# Substitutions in a minibinder against a bacterial IS200/IS605 family transposase

Target sequence: MSTYTQILYQIVFSTKNREQTLIKTGREELYKYIWGVLKNKNCHLYRIGGVSDHLHIITHLHPNISLASLIKDIKLASTDSIKKHNIFPSFNGWQDGYSAFTYSFSDKDRLIEYVKNQEEHHRKTTYIEELTELLKEHGVEYDPKYLL

Starting binder: MKDIDNLPKGSPEFKKAVEDYELEARKLLEEGYDKAVIIGNIKGLLLKPSDKRITLQSNEYVNIVVFKKQ

The predicted pose of the binder on its target:
Amino acid sequence: MSTYTQILYQIVFSTKNREQTLIKTGREELYKYIWGVLKNKNCHLYRIGGVSDHLHIITHLHPNISLASLIKDIKLASTDSIKKHNIFPSFNGWQDGYSAFTYSFSDKDRLIEYVKNQEEHHRKTTYIEELTELLKEHGVEYDPKYLL
Amino acid sequence: MKDIDNLPKGSPEFKKAVEDYELEARKLLEEGYDKAVIIGNIKGLLLKPSDKRITLQSNEYVNIVVFKKQ
Repeated sequence: MSTYTQILYQIVFSTKNREQTLIKTGREELYKYIWGVLKNKNCHLYRIGGVSDHLHIITHLHPNISLASLIKDIKLASTDSIKKHNIFPSFNGWQDGYSAFTYSFSDKDRLIEYVKNQEEHHRKTTYIEELTELLKEHGVEYDPKYLL
Repeated sequence: MKDIDNLPKGSPEFKKAVEDYELEARKLLEEGYDKAVIIGNIKGLLLKPSDKRITLQSNEYVNIVVFKKQ
């Protein structure tokens, strides 16, 4: 029974204070470093995308890798690469935290398309509005007062 | 499973407890639960109570919930 073992994760996190530092020209290089971290941990990457203040990663996790450990390693490695290669001159770090949402494998193509269209989506939707929509999509109730 | 509220944030014990909660969520998904939401260390985010889910952990630092299929 392997159909229940195919868990897809959408991982989302922002720059510190949601600063608009991830300029478009640097994103491909950033995504290559993140892909390298995932590959080294045997986590299959399906898509990375984002805009100037946050990113989305669609992946599954190798059975031996925890989500928190993976995200920590991604943030550390990408921060080192950004500094070493001056990929984003104004970058001041990532937020302290993350959100992740799980999906069945049947959602793969829809998720890849969603992540591919991040710039279009965010022409009129902020990071906080998107997080709210994802929480609602997963049936999670939250107190709007605390989403600051 | 340890009570994460009594562990120093950032300690090896805190990290282990978060990892154990995340592994439990994954096990439930493999057993046929619908989906999970994992929120790590987002300041000011509190999830409302709900009877439709299993809450593995919920505090200001970590929120891990798993939903049953409808």

Every structure and binding effect described here is predicted by computation rather than measured.

## I38V and K43R

Q: In the starting design, our first reference, Ile38 rests against target Leu67 and pairs backbones with Ala100, while binder Lys43 grazes target Tyr146. Any binding benefit from I38V with K43R?

A: None; the pair is a predicted liability. Val38 keeps both contacts and adds target Tyr98, while Arg43 finds no stable partner. The contacts don't explain the loss.

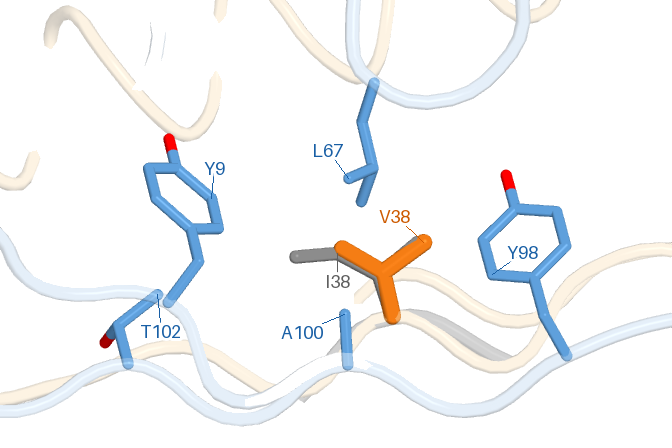
I38V near target Leu67, Tyr98 and Ala100, with the old side chain gray, the new orange and target residues blue. Each close-up shows one of several predicted models, with close polar atoms joined by dashes; the text goes by what most predictions agree on, which may be fewer bonds.

## V37H

Q: Val37, on the binder's first strand, nestles against target Phe101, His138 and Val140. Does V37H improve recognition of the target?

A: No, predicted recognition worsens sharply, and no reliable bound arrangement emerges. A larger, polar ring probably suits this mostly hydrophobic patch poorly.

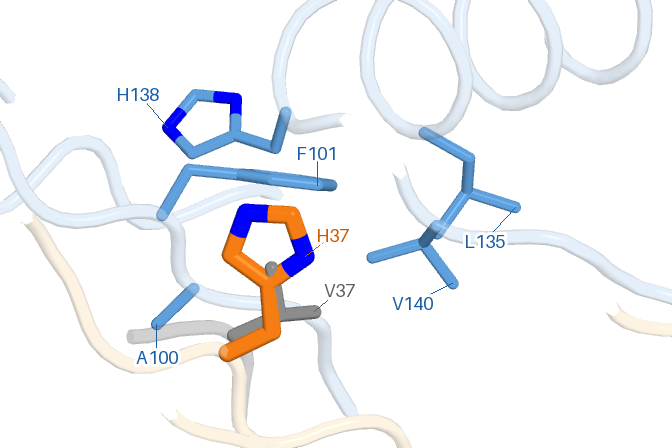
V37H overlaid on the reference pose, near target Phe101, His138 and Val140.

## A36W and G44I

Q: The binder's strand residue Ala36 hydrogen-bonds through its backbone to target Thr102, and its loop residue Gly44 brushes target Tyr146. Does A36W with G44I improve binding, or is it a liability?

A: It's a severe predicted liability, leaving the binder's placement uncertain. Tryptophan may crowd the paired strands, though either substitution could be responsible.

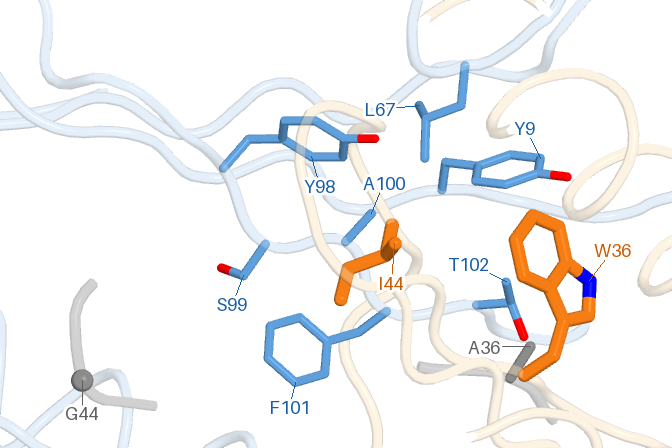
A36W and G44I overlaid on the reference pose, with target Tyr98 through Thr102.

## I38Y

Q: Binder Ile38 touches target Leu67 from within the paired strand. Is binding diminished in the I38Y mutant?

A: Yes, predicted binding is greatly diminished, with no convincing complex. The space that holds isoleucine may be too tight for tyrosine's ring.

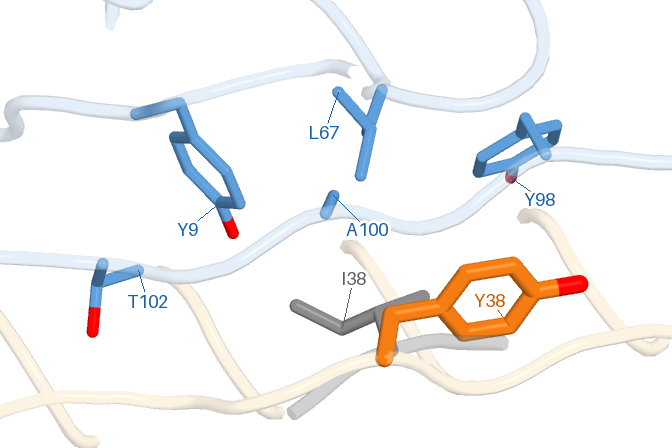
I38Y among target Tyr9, Leu67, Tyr98 and Ala100.

## N41R and K43R

Q: In the binder's loop, Asn41 touches target Asp96, and Lys43 skims target Tyr146. What's the likely effect of N41R with K43R?

A: Likely a loss in binding. Arg41 contacts target Asp96 and Gly97, and Arg43 still only skims Tyr146. However, binder Ile42 loses target Gly97 and Tyr98, which may outweigh any new charge attraction.

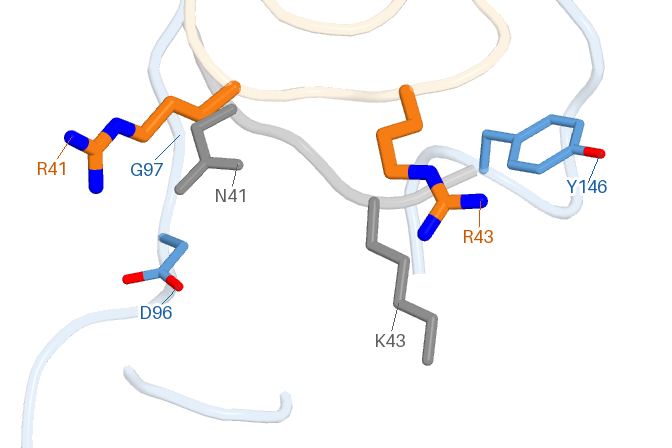
N41R and K43R with target Asp96, Gly97 and Tyr146.

## K35L

Q: Lys35, on the binder's first strand, lies against target His138 and hydrogen-bonds to the Glu137 backbone. Verdict on K35L?

A: Highly detrimental in the prediction, with no dependable docking. Leucine offers neither a side-chain hydrogen bond nor a positive charge, and either might matter beside acidic Glu137.

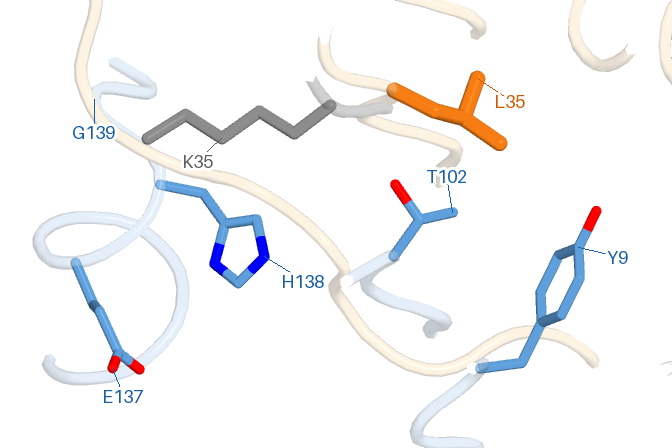
K35L overlaid on the reference pose, near target Glu137 and His138.

## R26K

Q: Arg26, on the binder's first helix, leans on target Leu61 and hydrogen-bonds to the backbones of His62, Pro63 and Ile65. Any binding benefit from R26K?

A: None; it's a predicted liability. Lysine keeps those bonds but loses Leu61, and binder Lys35 and Asn41 also shed contacts. Preserving the charge is apparently not enough.

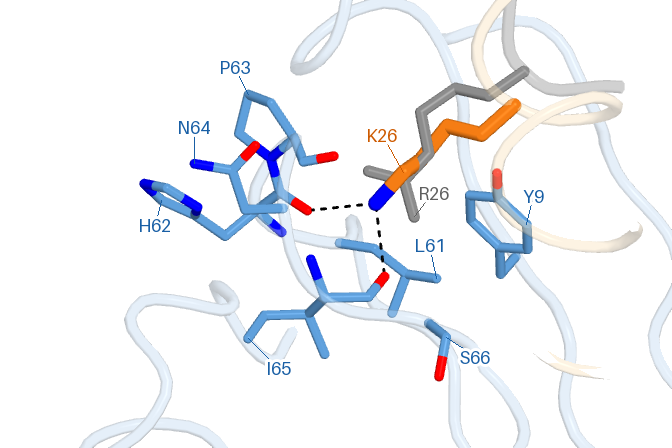
R26K beside target Leu61, His62, Pro63 and Ile65.

## L47F

Q: Leu47, in the binder's loop, scarcely reaches target Val140 and Glu141. Does L47F confer improved recognition?

A: Yes, predicted recognition improves, and this mutant becomes the reference. Phe47 settles against target Leu135 and Val140, and binder Gly44 gains a backbone hydrogen bond with target Leu147. The larger ring plausibly fills a hydrophobic gap and steadies the loop.

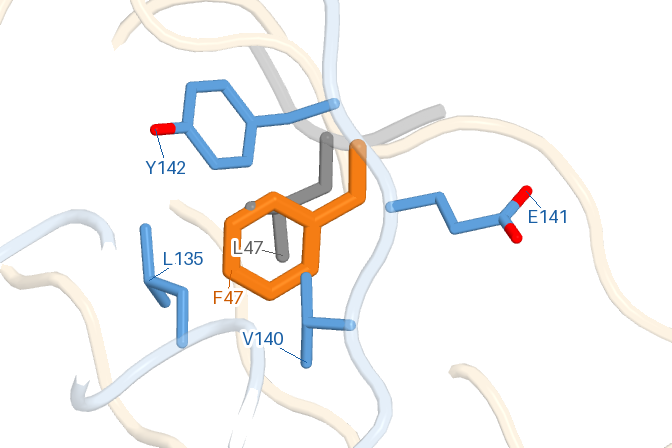
L47F beside target Leu135 and Val140.

## G40K and F47I

Q: The binder's strand residue Gly40 pairs backbones with target Tyr98, and its Phe47 covers target Leu135 and Val140. Does G40K with F47I improve binding, or is it a liability?

A: It's a computed liability. Lys40 keeps the pairing and leans on Tyr98, but Ile47 misses Leu135, and binder Ile42 leaves target Gly97 and Tyr98. Crowding by lysine, isoleucine's shorter reach, or both could be responsible.

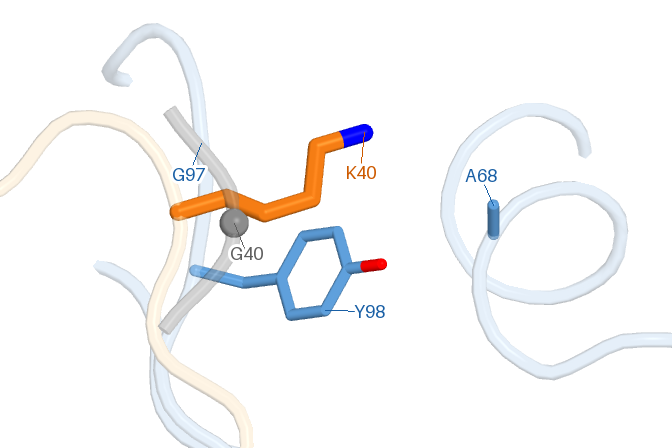
G40K near target Ala68, Gly97 and Tyr98.

## K35L alongside Phe47

Q: In the current reference, binder Lys35 touches target His138 but lacks its bond to Glu137. Is binding diminished by K35L here?

A: Yes, predicted binding falls steeply again, and the binder cannot be placed reliably. That hydrogen bond alone therefore seems insufficient to explain lysine's value.

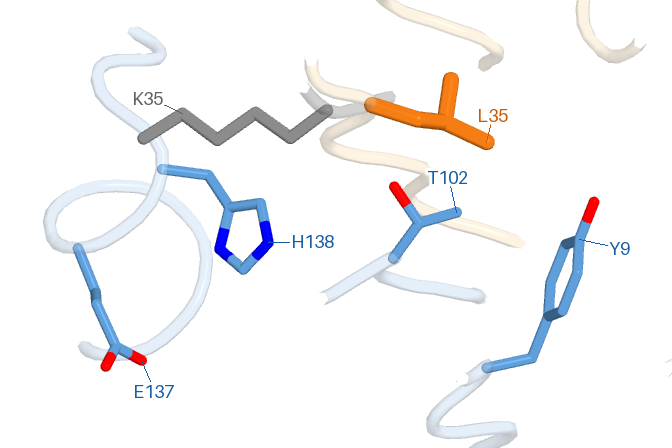
K35L overlaid on the reference pose, near target Thr102, Glu137 and His138.

## I39W

Q: Ile39, on the binder's first strand, sits against target Ser99. What's the likely effect of I39W?

A: Likely a large loss in binding, with no well-defined complex. Tryptophan's double ring may be too bulky to let the strands meet.

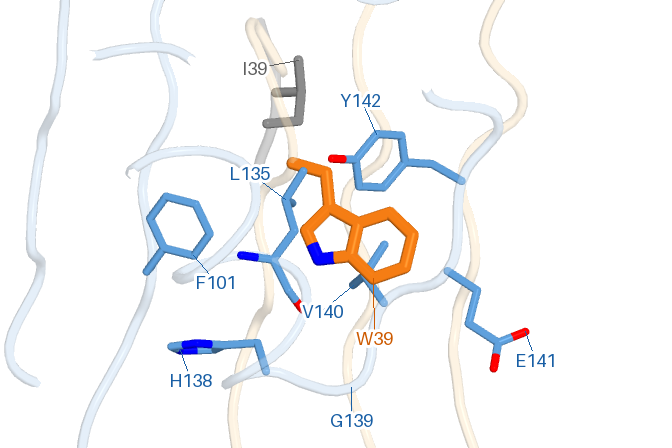
I39W overlaid on the reference pose, near target Phe101, Leu135 and Val140.

## I42E

Q: Ile42, in the binder's loop, covers target Gly97 and Tyr98. Verdict on I42E?

A: Detrimental to modelled binding. Glu42 gives up those contacts and lies near target Asp96. Lost hydrophobic packing and repulsion between negative charges probably both contribute.

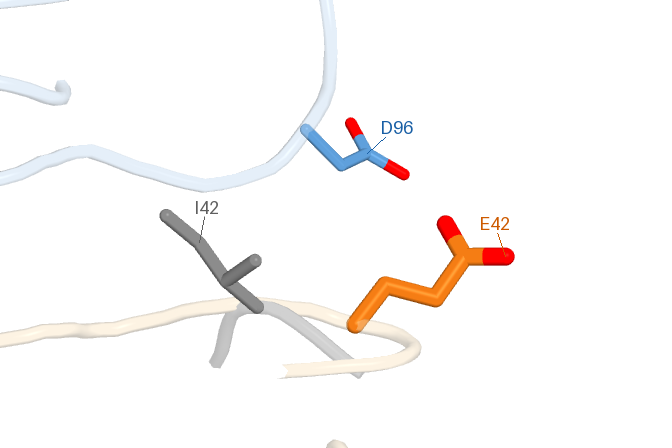
I42E near target Asp96, with the reference binder overlaid on the new pose.

## R26H and I38M

Q: Binder Arg26 now hydrogen-bonds to the target backbone at His62 and Ile65, while binder Ile38 contacts target Leu67 and Ala100. Any binding benefit from R26H with I38M?

A: No real benefit or harm is predicted, so the reference stays. His26 hydrogen-bonds to target Tyr9 instead. Met38 also touches Tyr9, retaining Leu67 and the backbone pairing. Flexible methionine may fit where tyrosine cannot, although the two substitutions could offset each other.

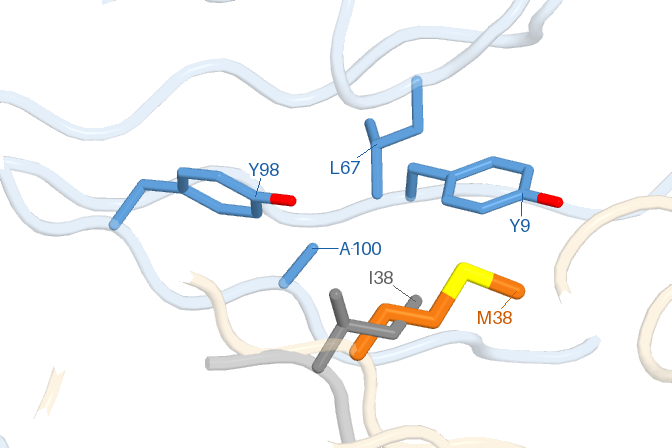
I38M among target Tyr9, Leu67, Tyr98 and Ala100.

## K35G

Q: Binder Lys35 lies along target His138. Does removing its side chain with K35G improve recognition?

A: No, predicted recognition is far worse, with no trustworthy binding geometry. Glycine may loosen the strand, but leucine's similar result suggests that lysine's reach or charge matters.

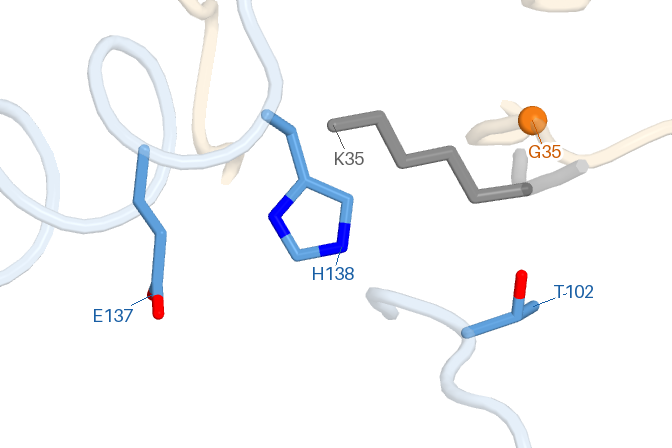
K35G overlaid on the reference pose, near target Glu137 and His138.

## I42P and G44P

Q: In the binder's loop, Ile42 contacts target Gly97 and Tyr98, and Gly44 pairs backbones with target Leu147. Does I42P with G44P improve binding, or is it a liability?

A: It's a predicted liability. Pro42 makes no lasting contact, Pro44 trades the backbone bond for packing against target Tyr146, and binder Phe47 loses target Leu135. Proline, rigid and lacking a backbone NH, probably reshapes the loop.

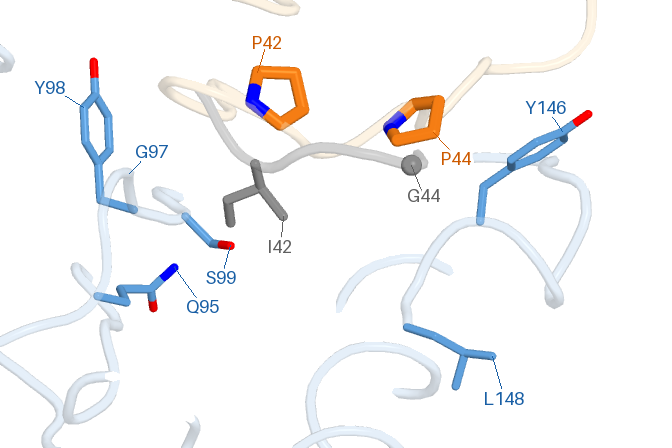
I42P and G44P with target Gly97, Tyr98 and Tyr146.

## R26Q and R53Y

Q: Binder Arg26 bonds to the target backbone at His62 and Ile65, while Arg53, on the binder's second strand, has no consistent target partner. Is binding diminished by R26Q with R53Y?

A: No, predicted binding is enhanced, and both substitutions are kept. Gln26 touches target Leu61 and retains the Ile65 bond, while Tyr53 hydrogen-bonds to the backbone of target Glu141. Binder Glu30 also gains target Tyr4 and Pro63. Either site could supply the benefit, since neither substitution is tested alone.

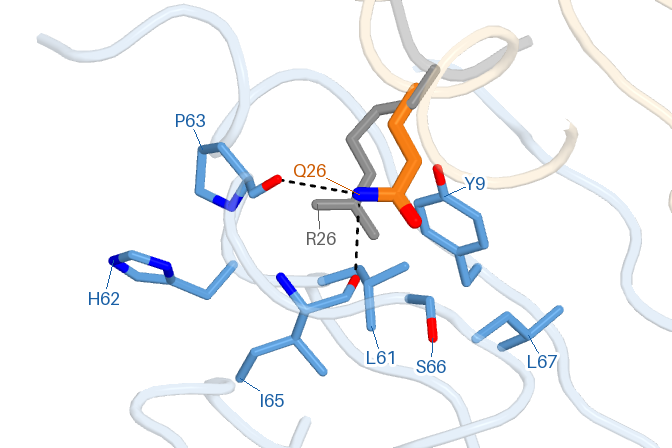
R26Q beside target Leu61, Pro63 and Ile65.

## What the target wants from a binder

The best design carries L47F, R26Q and R53Y. It is predicted to bind far better than the start, through a confidently modelled interface.

Final binder: MKDIDNLPKGSPEFKKAVEDYELEAQKLLEEGYDKAVIIGNIKGLLFKPSDKYITLQSNEYVNIVVFKKQ

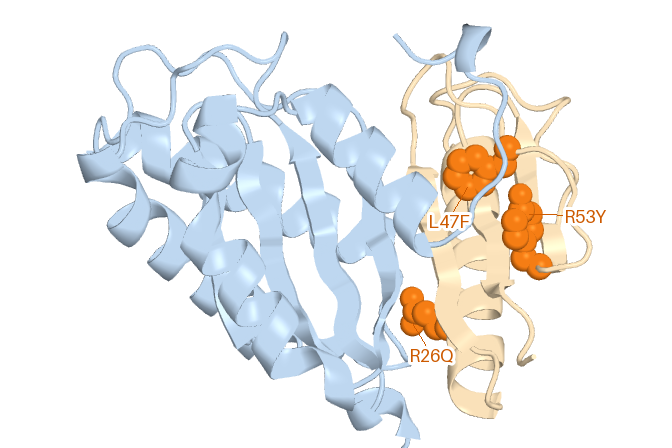
The final complex, with the target pale blue, the binder pale orange and the side chains from R26Q, L47F and R53Y as orange spheres.

The predictions favor a binder strand whose residues 36, 38 and 40 pair backbones with target Thr102, Ala100 and Tyr98. Along it, they prefer lysine at 35 and moderately sized hydrophobic side chains at 37 to 39. Every mutant placing an aromatic ring at 36 to 39 fares much worse.

In the binder's loop, they favor hydrophobic Ile42 against target Gly97 and Tyr98, a backbone free to hydrogen-bond at 44, and phenylalanine at 47 reaching target Leu135 and Val140. They disfavor negative charge at 42 and the proline pair at 42 and 44. Both mutants carrying K43R also lose ground.

On the binder's helix, the favored design keeps Glu22 hydrogen-bonded to target Leu67, Ala68 and Tyr98, and Leu29 against target Ile7 and Thr102, though neither position is varied. Position 26 appears to suit a hydrogen-bond donor that reaches the target backbone. It need not be charged, at least when Gln26 is accompanied by Tyr53.